The target is a BlaI/MecI/CopY family transcriptional regulator from Unclassified Bacteria, possibly a single domain of the protein, and the binder is a 72-residue minibinder.

Target sequence: MGNFMDISKAEQEVMEKLWDQEDSIKQAQLLALFEADGKEWKRQTLNTFLSRLEEKGLVERKNRMVKAVYTREEYNYRQMKAAIDHMYEGRLSKFMAAFVKKNTINESEAKEVIRILEDS
Starting binder sequence: SPKKLIKKLKKFRSRVEKLFSGFKSPEGKFFFKMLTNLIDFQIHAIRKGNLPLYKPAASFLEEVLREFAKAQ

The predicted pose of the binder on its target:
């Protein structure tokens, strides 16, 4: 399904900044945003994170411009699907059995969720 | 209408937050994230006017809810 399973905390922070941009951003401008947030990242440090994210297919770089390959929503959707595949062999029923076993939901709450499905 | 559909999705998101945001188990936290991610992705797709992007996510949300109902 792709190599989205885990990214480091620093890599996540880089992705959050990129998702906040409407379009690609210069690497120097991206570094300045982190400096404004109080990070003490050197240029090489940011370059290392970007290279790792690029290798994972999450970032594109061209002519000193950087952008996220997927939107925040697309990334989250892909991560969720990959997690089901990895943990439960892509079988949603296995996940649901584990969820219900570990989490108590009363009948009224369950009916409310099901009713929303019927209304859609 | 795209605006009506987004309003329904936001209302559903609020109900999901009320019902599922408080679980402490890894499965409960993942279920909450799964529902909210699917809702947010659909809203994103509708705002972009991208039916090919919207329909698979809507279908998967229905499948998730159907499996939830079966497990009760």
């Amino acid at each position: 399904m792709g190599n989205f399973m885990d990214i480091s905390k620093a890599e996540q922070e880089v992705m959050e900044k990129l998702w906040d941009q409407e379009d690609s951003i210069k690497q120097a401008q991206l570094l300045a945003l982190f400096e404004a947030d109080g990070k003490e990242w050197k240029r090489q440090t940011l370059n290392t994170f970007l290279s790792r994210l690029e290798e994972k297919g999450l970032v594109e770089r061209k002519n000193r411009m950087v952008k996220a390959v997927y939107t925040r929503e697309e990334y989250n959707y892909r991560q969720m699907k990959a997690a089901i595949d990895h943990m439960y062999e892509g079988r949603l029923s296995k996940f649901m059995a584990a969820f219900v076993k570990k989490n108590t939901i009363n009948e009224s709450e369950a009916k409310e969720v099901i009713r929303i499905l019927e209304d859609s | 209408s795209p605006k009506k559909l987004i309003k329904k999705l936001k209302k559903f998101r609020s109900r999901v937050e009320k019902l599922f945001s408080g679980f402490k188990s890894p499965e409960g936290k993942f279920f909450f994230k799964m529902l909210t991610n699917l809702i947010d992705f659909q809203i994103h797709a509708i705002r972009k006017g991208n039916l090919p992007l919207y329909k698979p996510a809507a279908s998967f949300l229905e499948e998730v809810l159907r499996e939830f109902a079966k497990a009760q």

The structures are computed models, and every effect on binding reported here is likewise a calculated interface score, not an experimental result.

The first step combines L19→V in the binder's helix 1 with F23→L in the loop that follows. In the starting design, L19 touches the target's E109 and E112, while F23 lies against the target's F99, N103 and I105. The pair is favored by the calculation, and both mutations enter the template. V19 now meets I105, E109 and V113, and L23 keeps F99 and I105. Smaller nonpolar side chains probably suit this largely nonpolar patch, though the two are not tested apart.

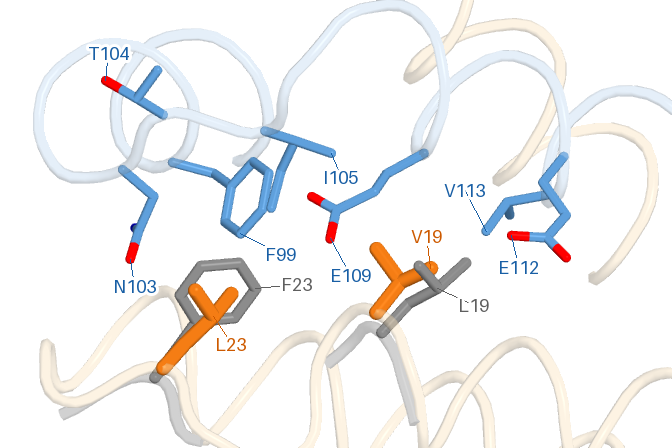
Close-up of F23→L and L19→V, with the old side chains in gray, the new ones in orange and the target's F99, N103, T104, I105, E109, E112 and V113 in blue. Throughout, dashed lines are the polar contacts of just the one model drawn; the description keeps to bonds found in a majority of the models.

The next step makes N37→V and R47→E, both in helix 2. N37 only brushes the target's N76 and M80, and R47 has no lasting contact with the target. Together they are computed to be favorable, and both are carried forward. V37 settles against N76 and Y77, whereas E47 still touches nothing on the target. The gain therefore more likely comes from V37, whose nonpolar side chain suits the face of Y77 better than a polar amide.

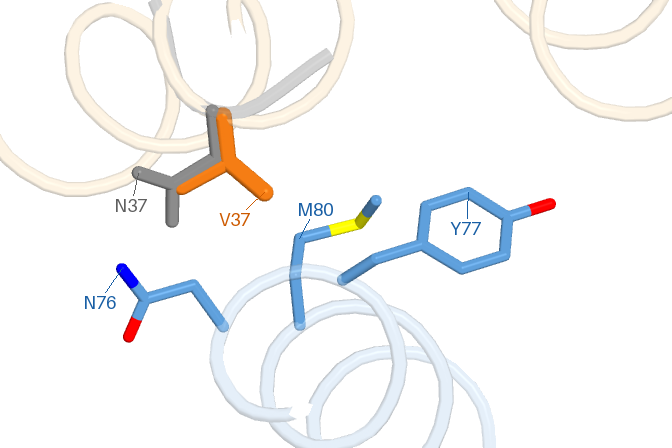
Close-up of N37→V near the target's N76, Y77 and M80.

Three mutations follow: L23→M in the loop, F30→M in helix 2 and A71→I in helix 3. In the template, L23 touches the target's F99 and I105, F30 covers A83, I84 and F95, and A71 sits lightly by M96 and V100. The set is predicted to weaken binding, and the template stays as it was. M23 trades F99 for N103, M30 loses I84, and I71 makes firmer contact with M96 and V100. Losing the aromatic ring of F30 beside F95 is one plausible cause, but the step does not isolate it.

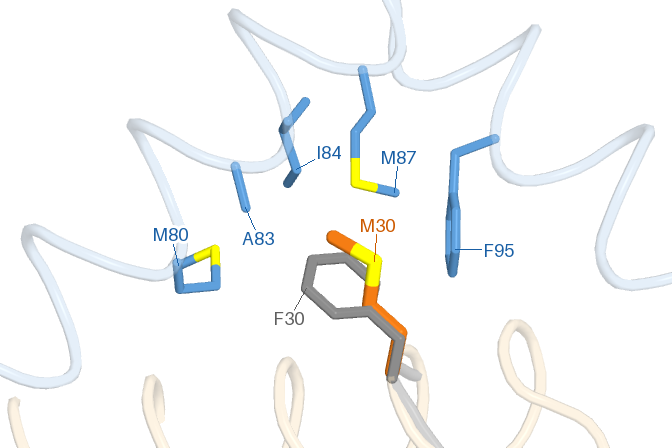
Close-up of F30→M near the target's M80, A83, I84, M87 and F95.

F31→V in helix 2 is then paired with L65→F in helix 3. F31 lies against the target's F95, M96 and F99, and L65 against L117. This step is strongly disfavored by the calculation, so neither mutation is kept. V31 retains F95 and F99, but F65 leaves L117 for I105, A110 and I114, and the whole binder shifts on the target. The bulkier ring at position 65 may not fit without that movement, although the pair leaves the cause open.

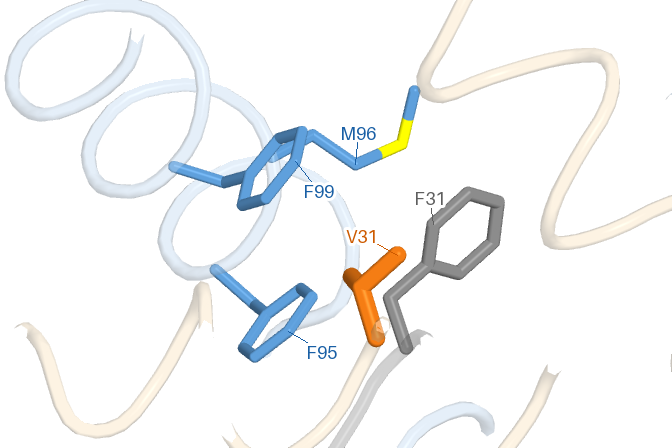
Close-up of F31→V near the target's F95, M96 and F99.

The next step joins H44→E in helix 2 to P56→E and F60→L in helix 3. H44 hydrogen-bonds to the target's T71 and also touches E73, P56 grazes Y77, and F60 covers M80, K81, I84 and L92. The combination is expected to help, and all three mutations join the template. E44 keeps its contacts despite lying near the like-charged E73 and E74. E56 gains a hydrogen bond to Y77 and a contact with K81, while L60 keeps K81 and I84. An acidic side chain near the basic K81 is a plausible source of the gain, but the three are not separated.

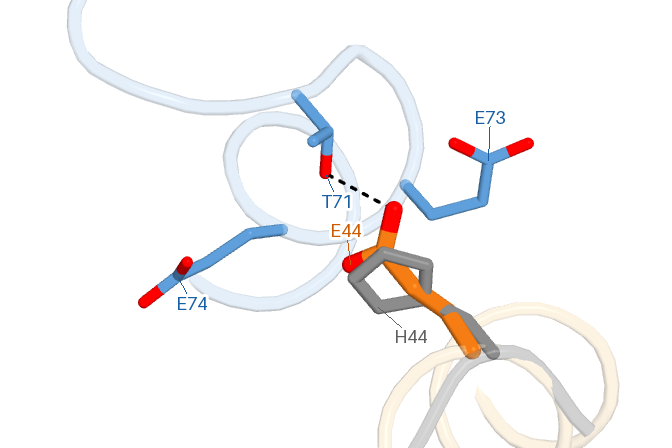
Close-up of H44→E near the target's T71, E73 and E74.

F31→V returns, this time with S59→G in helix 3. F31 still touches the target's F95, M96 and F99, and S59 has no steady target contact. The calculation finds the step neutral, and the template is unchanged. V31 holds all three of the old contacts and G59 makes none, which suggests that a smaller nonpolar side chain can serve at position 31.

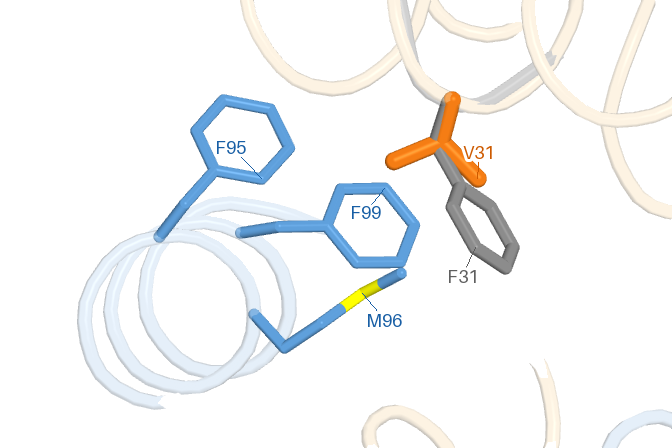
Close-up of F31→V, made alongside S59→G, near the target's F95, M96 and F99.

K8→H in helix 1 and E62→F in helix 3 are tried together. K8 forms a salt bridge with the target's D119, and E62 lies against L117. No clear change in binding is predicted, so neither is adopted. H8 only grazes I116 and D119, while F62 keeps L117 and reaches S120. The weakened charge pairing may be offset by the larger nonpolar surface at 62.

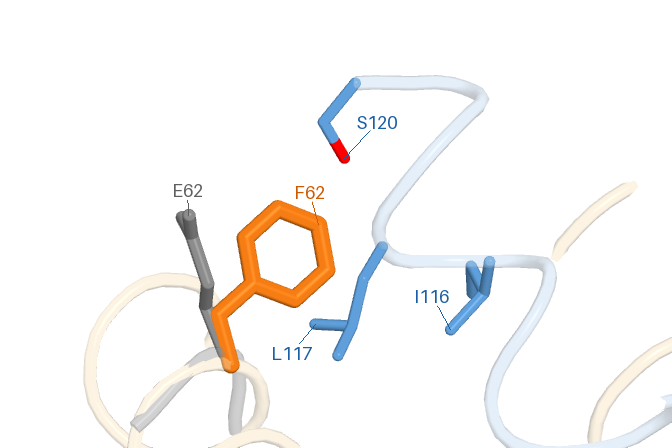
Close-up of E62→F near the target's I116, L117 and S120.

Four mutations come next: L23→K in the loop, F31→A in helix 2, and L53→A and F68→W in helix 3. L23 touches the target's F99, N103 and I105, F31 touches F95, M96 and F99, L53 is only near E74, and F68 reaches M96, F99, V100, A110 and I114. The set is computed to be unfavorable and is dropped. K23 merely grazes N103 and T104, A31 keeps only F99, A53 touches nothing, and W68 keeps M96 and F99 while gaining I105. A charged lysine is a poor match for the nonpolar surface L23 covered, though any of the four could contribute.

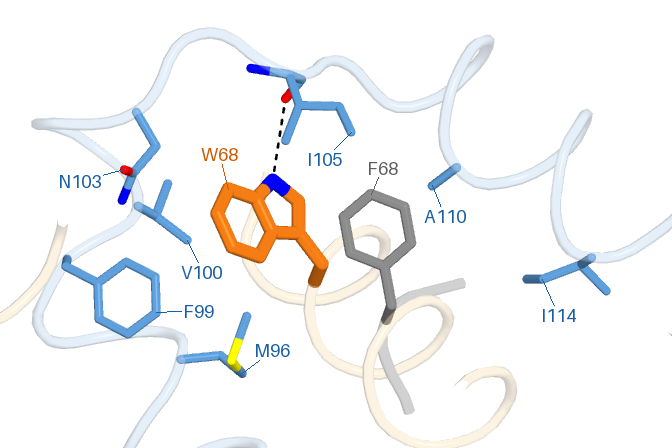
Close-up of F68→W near the target's M96, F99, V100, N103, I105, A110 and I114.

This step brings E27→K and K33→L in helix 2 together with A71→V in helix 3. E27 lies along the target's F95 and F99 and forms a salt bridge with K102, K33 is loosely near M80, and A71 touches M96 and V100. Binding is predicted to weaken, and the template stands. K27 still touches F95 and F99 but loses the salt bridge, L33 gains M80, and V71 adds A97. A positive charge near K102 probably hurts, but the other two mutations cannot be excluded.

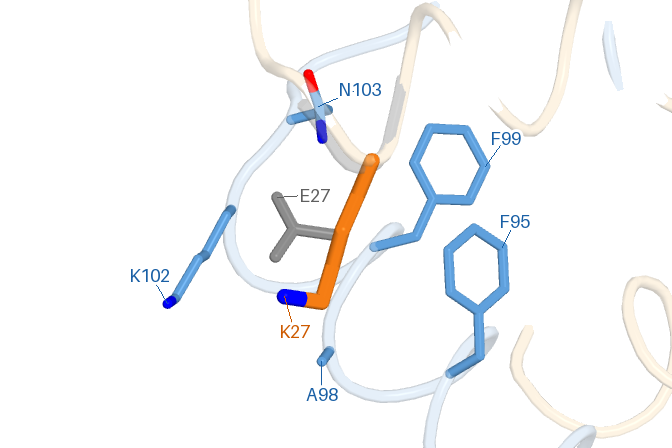
Close-up of E27→K near the target's F95, A98, F99, K102 and N103.

K8→R in helix 1 is next combined with F68→I in helix 3. K8 pairs with the target's D119, and F68 spans M96, F99, V100, A110 and I114. The calculation disfavors the pair, which is not carried forward. R8 only skims D119, and I68 is left with M96 and V113. Isoleucine is smaller than phenylalanine and lacks its ring, so it likely fills this nonpolar site less well.

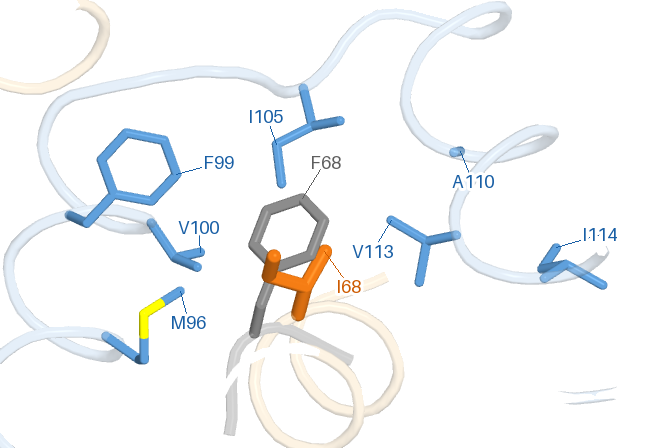
Close-up of F68→I near the target's M96, F99, V100, I105, A110, V113 and I114.

E56→P and A57→L now change neighboring residues in helix 3. E56 hydrogen-bonds to the target's Y77 and touches K81, and A57 also lies against Y77. The pair is expected to hurt binding badly, and the template is retained. P56 makes no steady contact, while L57 stays on Y77. Proline's inability to donate a backbone hydrogen bond may disturb the helix, but the larger side chain at 57 could equally be responsible.

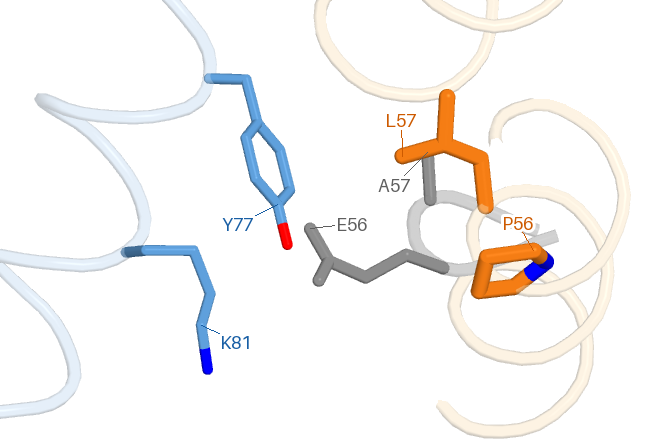
Close-up of E56→P and A57→L near the target's Y77 and K81.

E44→Q in helix 2 and E56→K in helix 3 remove two acidic groups. E44 hydrogen-bonds to the target's T71 and sits close to E73 and E74, and E56 bonds to Y77 and touches K81. The step is computed to be neutral, leaving the template alone. Q44 bonds to both T71 and E73, but K56 only brushes Y77. Relief of like charge at 44 may balance the weaker contact at 56.

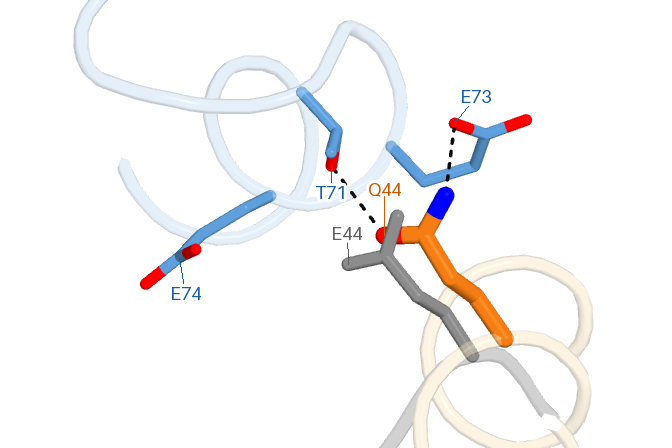
Close-up of E44→Q near the target's T71, E73 and E74.

Four positions change in the following step: L23→Y and S25→A in the loop, E44→K in helix 2 and E56→R in helix 3. L23 touches the target's F99, N103 and I105, S25 hydrogen-bonds to N103, E44 bonds to T71, and E56 bonds to Y77. Overall, binding is predicted to be about the same, and none is kept. Y23 preserves all three contacts, A25 loses its bond, K44 keeps only E73, and R56 grazes Y77. Tyrosine's aromatic surface probably substitutes for leucine at 23, helping to offset the lost polar contacts.

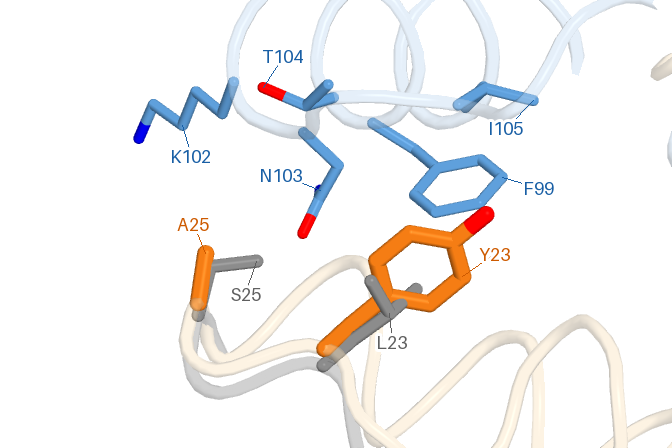
Close-up of L23→Y and S25→A near the target's F99, K102, N103, T104 and I105.

F12→R and R15→Y in helix 1 are joined by G28→A in helix 2. F12 covers the target's V113 and I116, R15 touches E112 and V113, and G28 lies near F99 and N103. The calculation sees no real difference, and the template remains. R12 hydrogen-bonds to the backbone of I116, L117 and D119, Y15 adds I116, and A28 rests on F99. The new polar bonds may repay the nonpolar contact lost at 12.

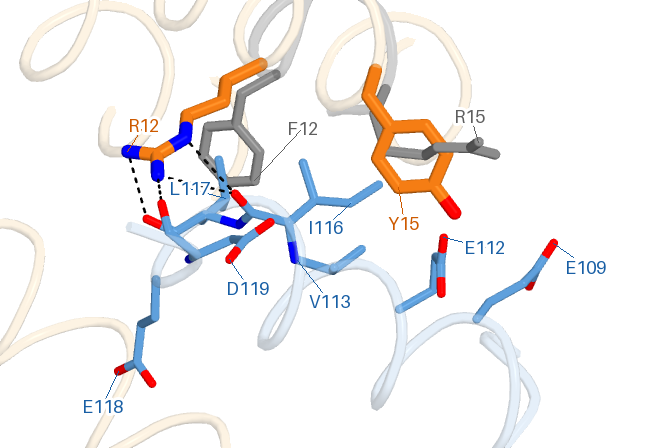
Close-up of F12→R and R15→Y near the target's E109, E112, V113, I116, L117, E118 and D119.

Three consecutive helix 3 residues change next: E62→W, E63→M and V64→A. E62 lies on the target's L117, E63 is loosely near L92, and V64 is loosely near M96. The set is predicted to weaken binding and is discarded. Yet W62 adds S120, M63 firms up on L92, and A64 stays near L92 and M96. These local contacts do not explain the loss.

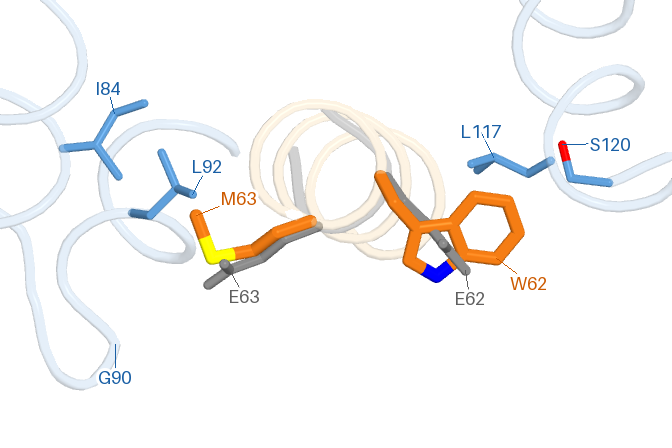
Close-up of E62→W and E63→M near the target's I84, G90, L92, L117 and S120.

K48→N in helix 2 is tested with E63→Y and A69→E in helix 3. K48 barely reaches the target's T71, E63 is near L92, and A69 touches I114. The step is neither favored nor disfavored, and the template is unchanged. N48 loses its faint contact, Y63 covers I84 and L92, and E69 stays on I114. Tyrosine's added contact may be cancelled by placing an acid against a nonpolar residue.

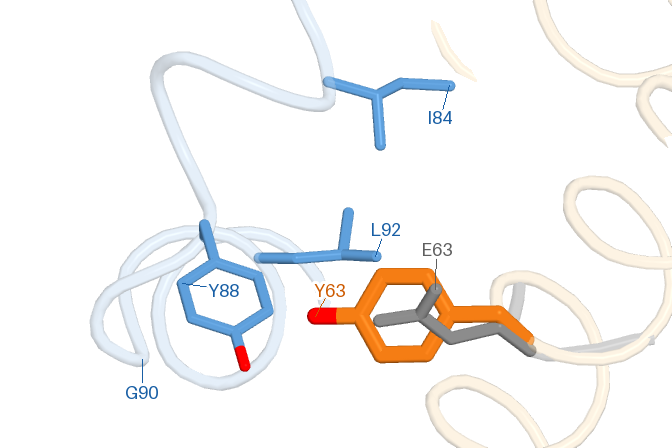
Close-up of E63→Y near the target's I84, Y88, G90 and L92.

E27→I and F41→Y both fall in helix 2. E27 touches the target's F95 and F99 and pairs with K102, and F41 lies on E73, E74 and Y77. The two together are computed to leave binding essentially unchanged, and neither is adopted. I27 touches F95, A98, F99 and K102, while Y41 keeps every contact. Added nonpolar contact at 27 probably makes up for the missing salt bridge.

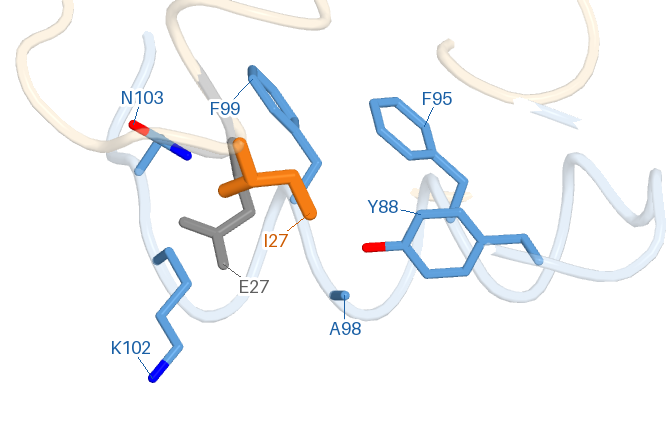
Close-up of E27→I near the target's Y88, F95, A98, F99, K102 and N103.

The next step combines F12→L and R15→A in helix 1, F31→V in helix 2 and Q72→L at the C-terminal end. F12 touches the target's V113 and I116, R15 touches E112 and V113, F31 covers F95, M96 and F99, and Q72 hovers near V100, A110 and I114. The set is favored by the calculation, and all four mutations enter the template. L12 and V31 keep their contacts, A15 keeps V113, and L72 settles on A110. K8 also gains a hydrogen bond to the backbone of L117. Replacing polar side chains at 15 and 72 beside nonpolar residues is a likely contributor, but no single mutation is isolated.

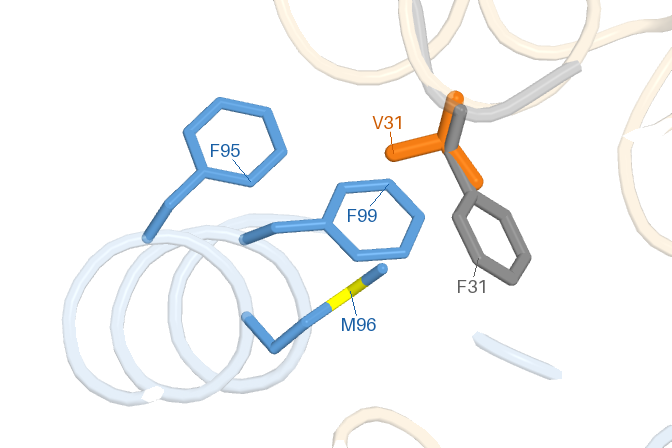
Close-up of F31→V, one of four mutations in its step, near the target's F95, M96 and F99.

Finally, G28→A in helix 2 accompanies L65→A in helix 3. G28 is loosely near the target's F99, and L65 touches V113 and L117. The step is computed to be neutral, so the template stays. A28 rests on F99, while A65 keeps L117 but loses V113. The small gain in nonpolar contact at 28 may balance the loss at 65.

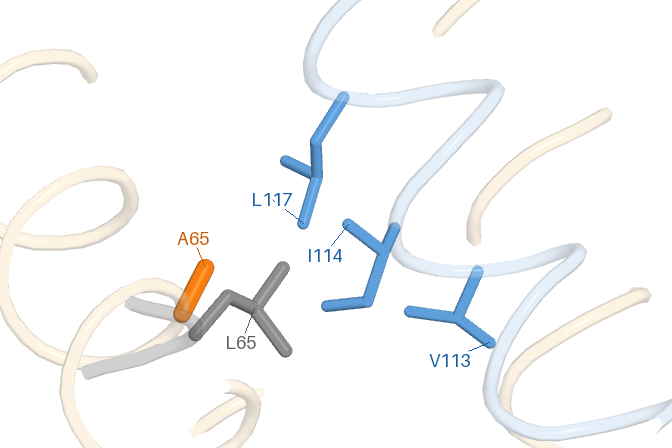
Close-up of L65→A near the target's V113, I114 and L117.

The best design is thus the template formed by the step that introduced L12, A15, V31 and L72. It also carries V19, L23, V37, E44, E47, E56 and L60, and it is strongly favored by the calculation over the starting design.

Final binder sequence: SPKKLIKKLKKLRSAVEKVFSGLKSPEGKFVFKMLTVLIDFQIEAIEKGNLPLYKEAASLLEEVLREFAKAL

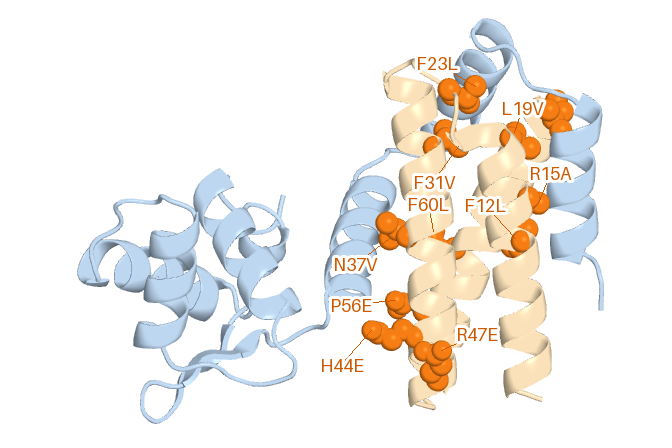
The whole final complex, with the target in pale blue, the binder in pale orange and the side chains that differ from the start shown as orange spheres.

Taken together, the predictions favor a binder that presents a mostly nonpolar face to this target. The center is F68, which lies against the target's M96, F99, V100, I105 and A110; both tryptophan and isoleucine there appear only in disfavored steps. F30 covers M80 and F95, and its one replacement, methionine, also belongs to a disfavored set. Beside them, position 31 accepts valine as readily as phenylalanine, and position 23 seems to want a nonpolar or aromatic side chain such as leucine or tyrosine, not lysine.

Around the target's Y77, V37, L38, F41 and A57 supply nonpolar contact, and E56 adds a hydrogen bond. That bond seems dispensable, since lysine and arginine at 56 occur in neutral steps. Proline at 56 together with leucine at 57 is best avoided, though which one does the harm is unknown. Position 44 tolerates glutamate, glutamine or lysine beside T71 and E73.

Along helix 1, small or medium nonpolar residues at 12, 15 and 19 suit the surface around V113 and I116, while K8 offers polar contacts near L117 and D119. At 27, glutamate or isoleucine looks safer than lysine near K102. Leucine or alanine is the more cautious choice at 65, where phenylalanine coincides with a shifted pose, and alanine is at 71, where both larger replacements sit in disfavored sets. Because most mutations were tested in groups, these preferences remain tentative, and only experiments can show whether the design binds.